# Shaping a minibinder against Enterococcus FlbD

Oily side chains beside charged ones pose a double problem: a binder must cover the nonpolar surface closely without stranding a charge away from water. Such a site is found on the flagellar protein FlbD from Enterococcus, where aromatic and aliphatic residues lie among arginines. Our binder is a helical protein of 75 residues. All structures and outcomes here are computed, not measured by experiment.

Target sequence: MIKLTGITGKIFYLNPDLIYRMEEVPDTTITLVDGKSLVVKEEAFTVVQRIIHYRRQTYHQPVEELINKDCVE

Starting binder: GEEEEEEAEEFERFLELLADLIMRKNPEVREKLSPEVVRRKVRSLIEAARRAGGSKRAQARAFTAFIDFIAAALS

Co-folded model of the target and the binder:
């Protein structure tokens, strides 16, 4: 889970596996696989850094395996 | 349809812009991965998402796979 701040200042936690798109226009809008959009105060790069940090802490694979592992749905 | 193609094009633009943002803002990533390697990974993931039908779930998995690729390079 990553911690985010809604536009009203409320804190919430998001599973980044649900994210399919992000935009800055000009606020950061995160779009989820169910079509829901979330507007957050963090800049898009800050959100991305939190997602990278989360994946580094909870998930390690050899780079070779990741290169061979494509999205297969 | 037209709506599905627009969504696929938006995802492609998003992932390309994301990769550019990461490369621009992360010196550590630039030290580990060349721009060419990153661009090839992005294209591979975009193509994989299209082969899977271009669904929002396939696109979300491609996004996550790209993040994992970056995270693994930093480990």
């Amino acid at each position: 889970m990553i911690k985010l701040t809604g536009i009203t200042g409320k804190i919430f936690y998001l599973n980044p596996d649900l994210i399919y798109r992000m935009e800055e226009v000009p606020d950061t809008t995160i779009t989820l696989v169910d079509g829901k959009s979330l507007v957050v105060k963090e800049e898009a790069f800050t959100v991305v850094q939190r997602i990278i940090h989360y994946r580094r802490q909870t998930y390690h694979q050899p780079v070779e395996e990741l290169i061979n592992k494509d999205c297969v749905e | 349809g037209e709506e599905e193609e627009e969504e696929a094009e938006e995802f492609e633009r998003f992932l390309e812009l994301l990769a550019d943002l990461i490369m621009r803002k992360n010196p550590e990533v630039r030290e580990k991965l060349s721009p060419e390697v990153v661009r090839r990974k992005v294209r591979s993931l975009i193509e994989a998402a299209r082969r899977a039908g271009g669904s929002k779930r396939a696109q979300a998995r491609a996004f996550t796979a790209f993040i994992d690729f970056i995270a693994a390079a930093l480990s």

Each mutant is made from, and compared with, the best design so far, called the working design.

## Isoleucine 22 to leucine, lysine 56 to arginine, alanine 71 to valine

Binder Ile22 rests on target Val48, binder Lys56 on target Tyr20 and Val33, and binder Ala71 on target Arg56. The mutant outperforms the start in silico and becomes the working design.

The binder shifts. Its Leu22 adds target Ile52, its Arg56 keeps lysine's partners, and its Val71 spans target Ile52, Arg55, Arg56 and Tyr59. Fuller coverage of this helix probably helps, though the changes share the credit.

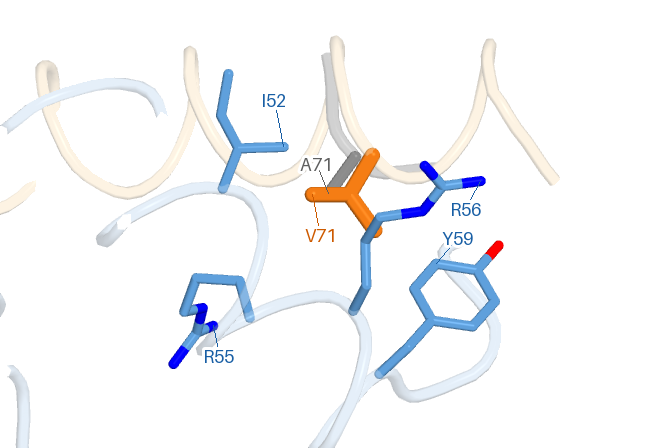
Alanine 71 to valine beside target Ile52, Arg55, Arg56 and Tyr59, with the old side chain gray, the new one orange and target residues blue. Dashes in these pictures mark polar contacts in a single prediction; the discussion ignores those that don't recur across predictions.

## Phenylalanine 14 to valine, glutamate 28 to aspartate

Binder Phe14 lies against target Arg21 and Met22, while binder Glu28 forms a salt bridge with target Arg56. This mutant ranks far worse.

Valine retains only Arg21, aspartate finds no lasting partner, and binder Leu74 slips off target Arg56. Both replacements seem too short.

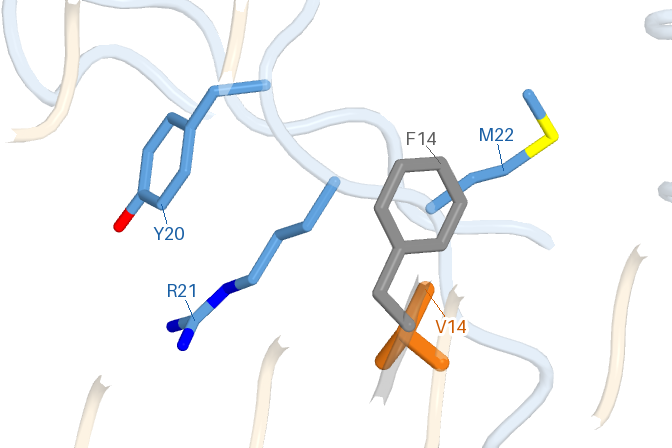
Phenylalanine 14 to valine, with target Tyr20, Arg21 and Met22.

## Lysine 41 to glutamine, leucine 74 to tyrosine

Binder Lys41 has no stable target contact; binder Leu74 leans on target Arg56 and hydrogen-bonds to it through the backbone. By the model, the mutant is less likely to bind.

Gln41 remains uninvolved. Tyr74 touches target Ile52 and Arg56 but loses the hydrogen bond, perhaps because the ring displaces the backbone.

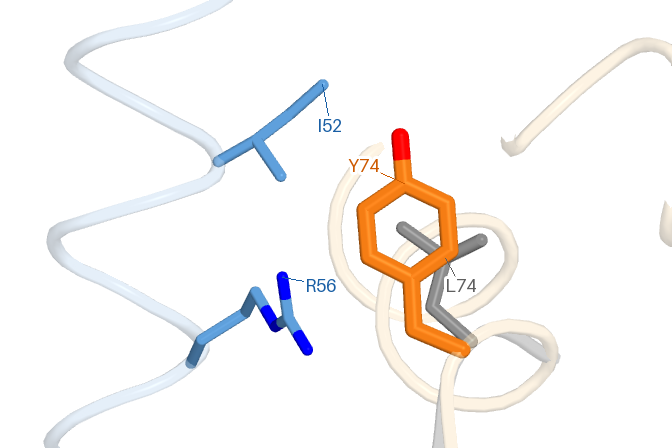
Leucine 74 to tyrosine, with target Ile52 and Arg56.

## Leucine 21 to methionine, glutamine 59 to leucine

Binder Leu21 contacts target Phe45, and binder Gln59 contacts target Tyr20. Predicted to bind more tightly, this mutant becomes the working design.

Flexible, unbranched Met21 reaches target Val48 as well as Phe45, while Leu59 offers Tyr20 hydrocarbon in place of an amide. Either could bury more nonpolar surface.

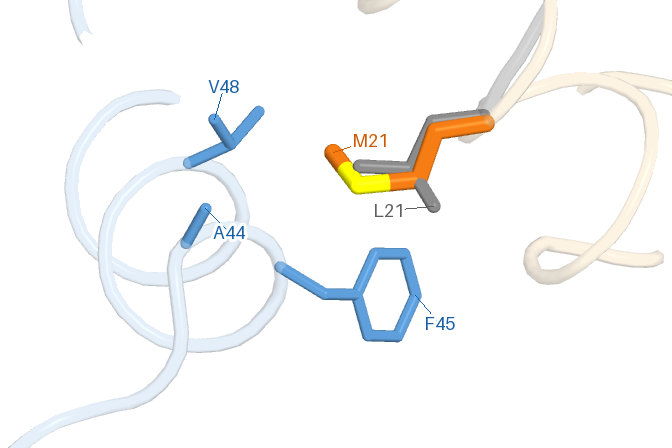
Leucine 21 to methionine, with target Ala44, Phe45 and Val48.

## Glutamate 9 to alanine, alanine 72 to arginine

Binder Glu9 has no regular target partner, and binder Ala72 touches target Tyr59. The mutant ranks about level, so the working design stays.

Neither new residue engages the target steadily, but binder Arg56 gains a hydrogen bond to the backbone of target Val33. The lost Tyr59 contact may be minor, or offset.

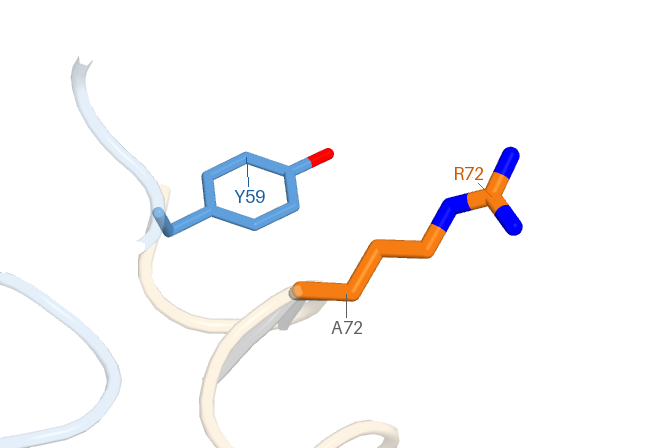
Alanine 72 to arginine, with target Tyr59.

## Leucine 22 to tyrosine, arginine 57 to tryptophan

Binder Leu22 grazes target Phe45, Val48 and Ile52; binder Arg57 rests on target Val33. The mutant underperforms badly in silico.

Tyr22 meets target Phe45 and Ile52, and Trp57 meets target Leu18 and Val33. However, binder Met21, Arg56 and Phe63 lose target Val48, Gly35 and Met22, respectively. The bulky rings may wedge their neighbors away.

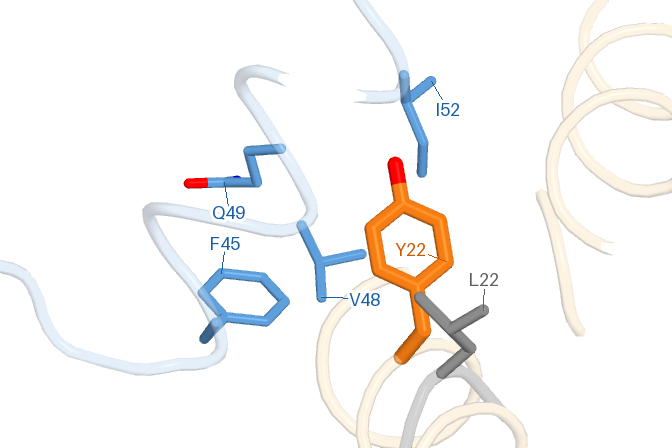
Leucine 22 to tyrosine, with target Phe45, Val48, Gln49 and Ile52, the old binder overlaid on the new arrangement.

## Phenylalanine 14 to isoleucine, leucine 74 to glutamine

Binder Phe14 covers target Arg21 and Met22, and binder Leu74 holds target Arg56. Predicted binding is much weaker.

Ile14 touches target Glu23 instead, and Gln74 only brushes the target, without the backbone hydrogen bond. Binder Leu22 gains target Phe45, but contacts with target Val48 and Gly35 are lost, and binder Glu10 nears the like-charged Glu23. Like valine, isoleucine seems a poor substitute for the flat ring.

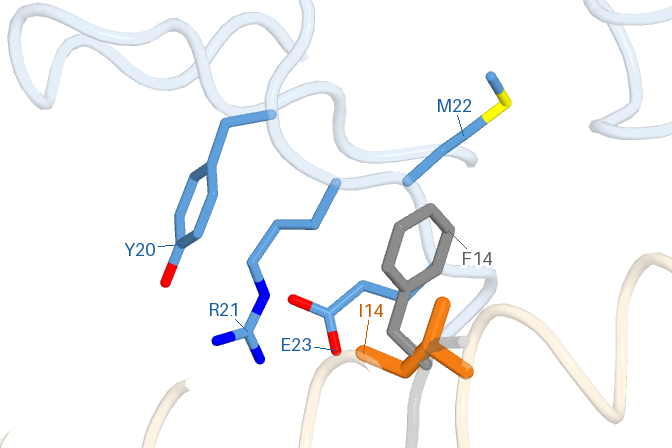
Phenylalanine 14 to isoleucine, with target Tyr20, Arg21, Met22 and Glu23.

## Glutamate 10 to aspartate, valine 71 to isoleucine

Binder Glu10 skims target Tyr20 and Arg21, while binder Val71 sits among target Ile52, Arg55, Arg56 and Tyr59. The mutant ranks worse.

Asp10 gains a salt bridge to target Arg21, yet Ile71 loses target Tyr59 and binder Arg56 leaves target Gly35. An exposed ion pair, competing with water, may not repay the lost packing.

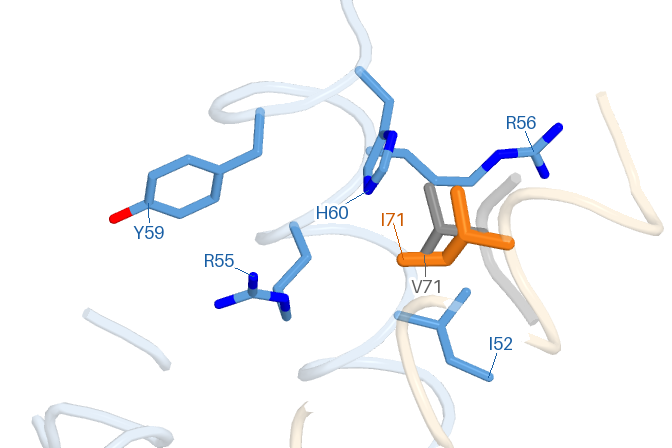
Valine 71 to isoleucine, with target Ile52, Arg55, Arg56, Tyr59 and His60.

## Lysine 25 to asparagine, arginine 56 to lysine, leucine 74 to isoleucine

Binder Lys25 touches target Phe45, and binder Arg56 spans target Tyr20, Val33 and Gly35. Binder Leu74 holds the target's own Arg56. This combination underperforms in silico.

Asn25 and Ile74 preserve their contacts, and binder Glu7 hydrogen-bonds to target Tyr20, but Lys56 misses Gly35. Lysine's shorter reach is one possible cause.

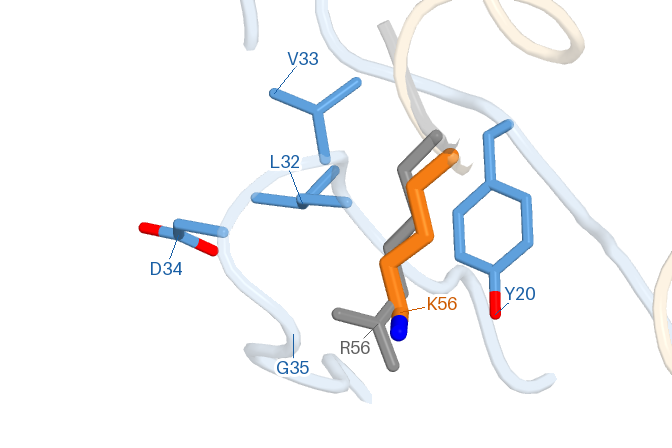
Arginine 56 to lysine, with target Tyr20, Leu32, Val33, Asp34 and Gly35.

## Glutamate 7 to proline, glutamate 10 to glutamine

Binder Glu7 lies on target Tyr20, with a backbone hydrogen bond to it; binder Glu10 only lightly meets target Tyr20 and Arg21. The model finds the mutant more likely to bind, and both changes are kept.

Pro7 rests on Tyr20 without that bond, while Gln10 hydrogen-bonds to both target residues and lies along Arg21. Proline rings often sit well on aromatics, though either change could be responsible.

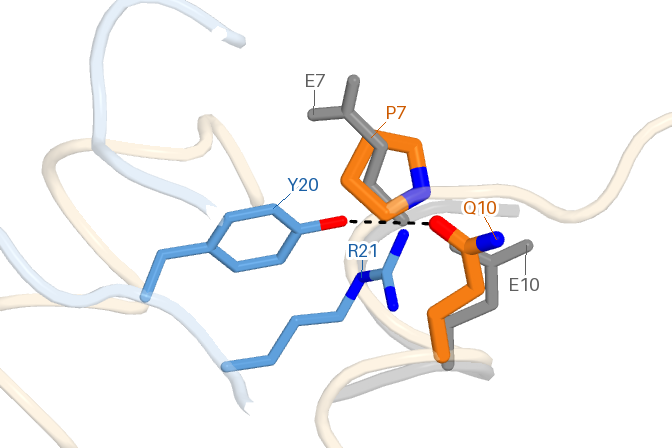
Glutamate 10 to glutamine and glutamate 7 to proline, with target Tyr20 and Arg21.

## Lysine 25 to valine, leucine 74 to aspartate

Binder Lys25 lies against target Phe45, and binder Leu74 against target Arg56. The mutant is predicted to bind far more weakly.

Val25 keeps Phe45. Asp74 trades packing and the backbone hydrogen bond for a salt bridge to target Arg56, while binder Glu28 loses its own bridge there, suggesting competition. Binder Arg57 and Val71 also release target Val33 and Tyr59.

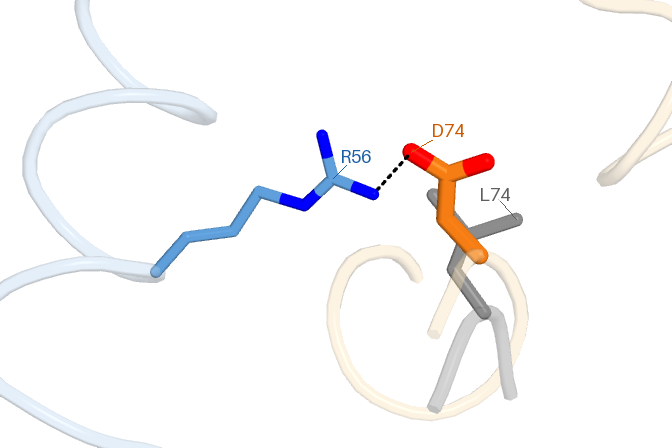
Leucine 74 to aspartate, with target Arg56, the old binder overlaid on the new arrangement.

## Proline 7 to glutamate, arginine 40 to glycine, arginine 56 to leucine

Binder Pro7 touches target Tyr20, and binder Arg40 has no steady partner. Binder Arg56 spans target Tyr20, Val33 and Gly35, hydrogen-bonding to the Val33 backbone. The mutant ranks worse.

Glu7 makes polar links to target Tyr20 and Arg21, but Leu56 loses Gly35 and cannot supply the hydrogen bond. Gly40, still uninvolved, could also loosen its helix.

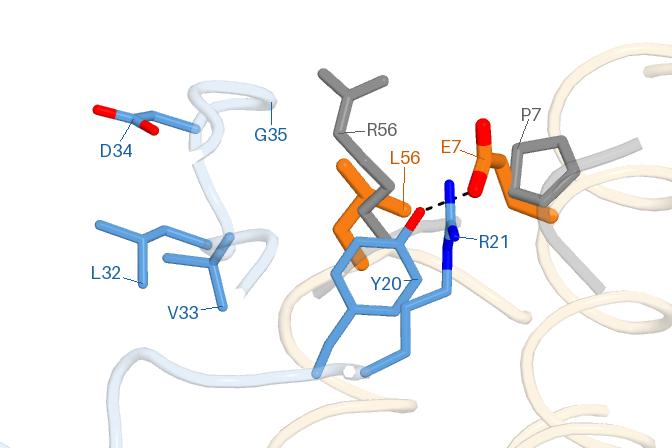
Arginine 56 to leucine and proline 7 to glutamate, with target Tyr20, Arg21, Leu32, Val33, Asp34 and Gly35.

## Methionine 21 to serine, alanine 60 to tryptophan, leucine 74 to glutamate

Binder Met21 covers target Phe45 and Val48, binder Ala60 meets target Tyr20, and binder Leu74 holds target Arg56. By the model, binding becomes far less likely.

The mutant cannot be placed reliably, so its contacts are unknown. Tryptophan may not fit alanine's space, and the other changes remove nonpolar surface.

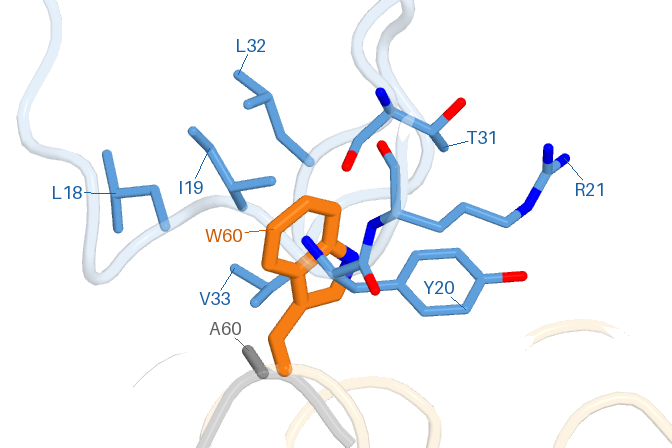
Alanine 60 to tryptophan, with target Leu18 to Arg21 and Thr31 to Val33, the mutant overlaid on the earlier arrangement.

## Asparagine 26 to arginine, glutamate 28 to proline

Binder Asn26 brushes target Phe45, and binder Glu28 pairs with target Arg56. The mutant underperforms in silico.

Arg26 hydrogen-bonds to target Gln49 but approaches target Arg56, whose salt bridge Pro28 cannot maintain. Binder Val71 and Leu74 lose packing on target Arg55 and Arg56. Repulsion has probably replaced attraction.

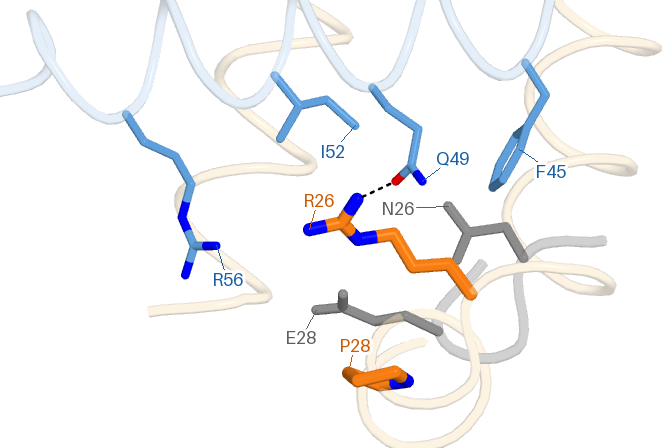
Asparagine 26 to arginine and glutamate 28 to proline, with target Phe45, Gln49, Ile52 and Arg56.

## Proline 7 to glutamate, arginine 56 to proline, phenylalanine 63 to alanine

Binder Pro7 touches target Tyr20, binder Arg56 spans target Tyr20, Val33 and Gly35, and binder Phe63 nestles against target Ile19 and Ile51. This mutant ranks much worse.

No dependable binding arrangement emerges. Removing the phenyl ring plausibly leaves a cavity, while proline forfeits arginine's reach and hydrogen bond.

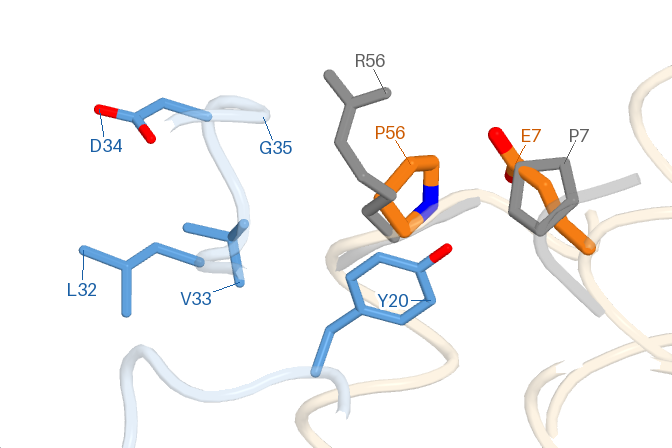
Arginine 56 to proline and proline 7 to glutamate, with target Tyr20, Leu32, Val33, Asp34 and Gly35, the mutant overlaid on the earlier arrangement.

## Proline 7 to serine, leucine 22 to isoleucine, leucine 59 to isoleucine

Binder Pro7 and Leu59 touch target Tyr20; binder Leu22 bridges target Val48 and Ile52. Modelled binding is much weaker.

Ser7 hydrogen-bonds to Tyr20 and Ile59 still touches it, but Ile22 misses target Ile52, as at the start. Binder Phe11, Arg56 and Arg57 lose target Tyr20, Gly35 and Val33, respectively. Branching nearer the backbone may spoil the fit.

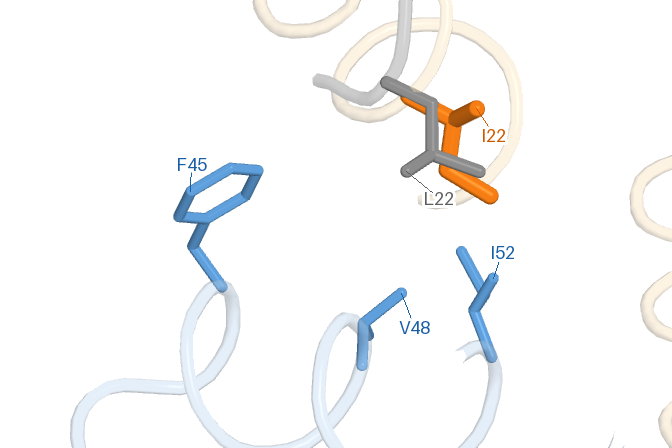
Leucine 22 to isoleucine, with target Phe45, Val48 and Ile52.

## Arginine 56 to valine, isoleucine 70 to tryptophan

Binder Arg56 lies across target Tyr20, Val33 and Gly35, while binder Ile70 grazes target Ile52. The mutant underperforms by a wide margin in silico.

Val56 loses Gly35 and the hydrogen bond to Val33, and Trp70 adds no substantial contact. Polar links from binder Gln10 to target Arg21 and binder Glu28 to target Arg56 also break. Again, a shorter residue 56 appears inadequate.

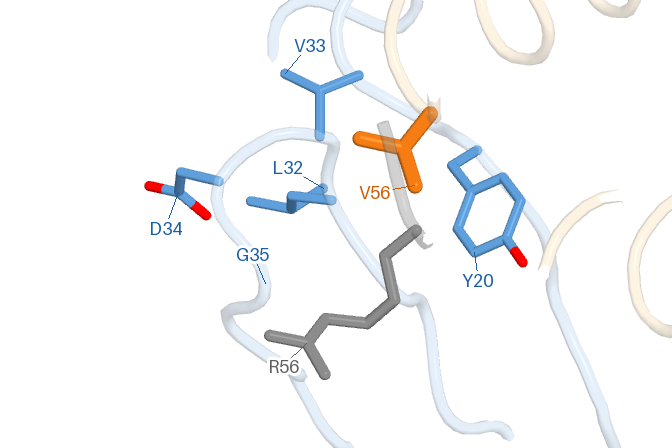
Arginine 56 to valine, with target Tyr20, Leu32, Val33, Asp34 and Gly35.

## Glutamate 2 to proline, glutamine 10 to glutamate, serine 75 to glutamine

Binder Glu2 and Ser75 lack steady target contacts; binder Gln10 hydrogen-bonds to target Tyr20 and Arg21. The mutant ranks better and becomes the working design.

Pro2 stays uninvolved, Glu10 rests on Arg21 without those bonds, and Gln75 reaches target Tyr59. That added contact may help, and glutamine's hydrogen bonds at position 10 appear dispensable.

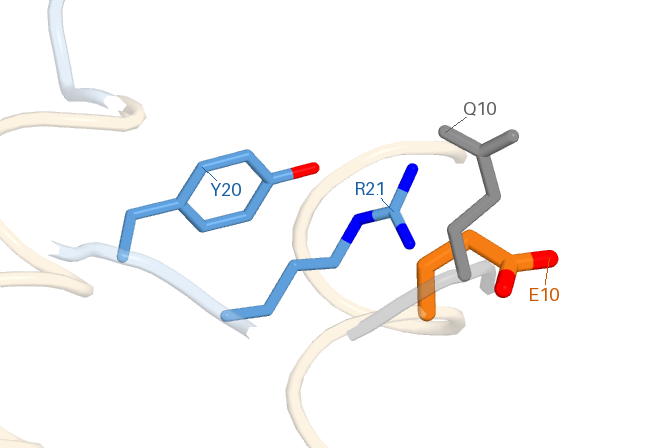
Glutamine 10 to glutamate, with target Tyr20 and Arg21.

## What FlbD asks of a binder

That last mutant is the best overall, ranking far better than the start, with a confidently predicted interface.

Final binder: GPEEEEPAEEFERFLELLADMLMRKNPEVREKLSPEVVRRKVRSLIEAARRAGGSRRALARAFTAFIDFIVAALQ

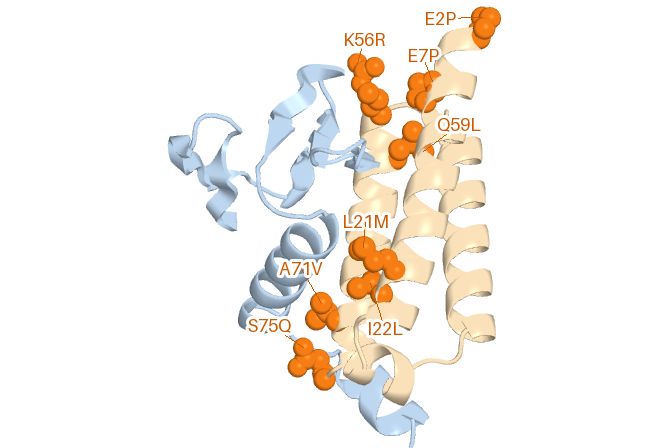
The final complex, with the target pale blue, the binder pale orange and side chains that differ from the start as orange spheres.

Because changes always came in groups, individual preferences are inferences. On the target's strands, the predictions favor surrounding Tyr20 with binder Pro7, Phe11, Leu59 and a small Ala60, and covering Arg21 and Met22 with a ring at binder position 14. Binder position 56 suits arginine, which reaches target Gly35 and can hydrogen-bond to the Val33 backbone.

Along the target's helix, they favor closely fitted nonpolar residues: binder Met21 and Leu22 over Phe45, Val48 and Ile52, Phe63 against Ile51, and Val71 between Ile52 and Tyr59. Binder Gln75 adds cover on that tyrosine. Target Arg56 is best met by binder Leu74 and a full-length Glu28. Binder Ile67 and Asp68 engage target Arg55, but were never varied.

The predictions disfavor shrinking binder residues 14, 56 or 63, crowding positions 22, 57 or 60 with large rings, placing positive charge beside target Arg56, and buying a salt bridge at the price of packing.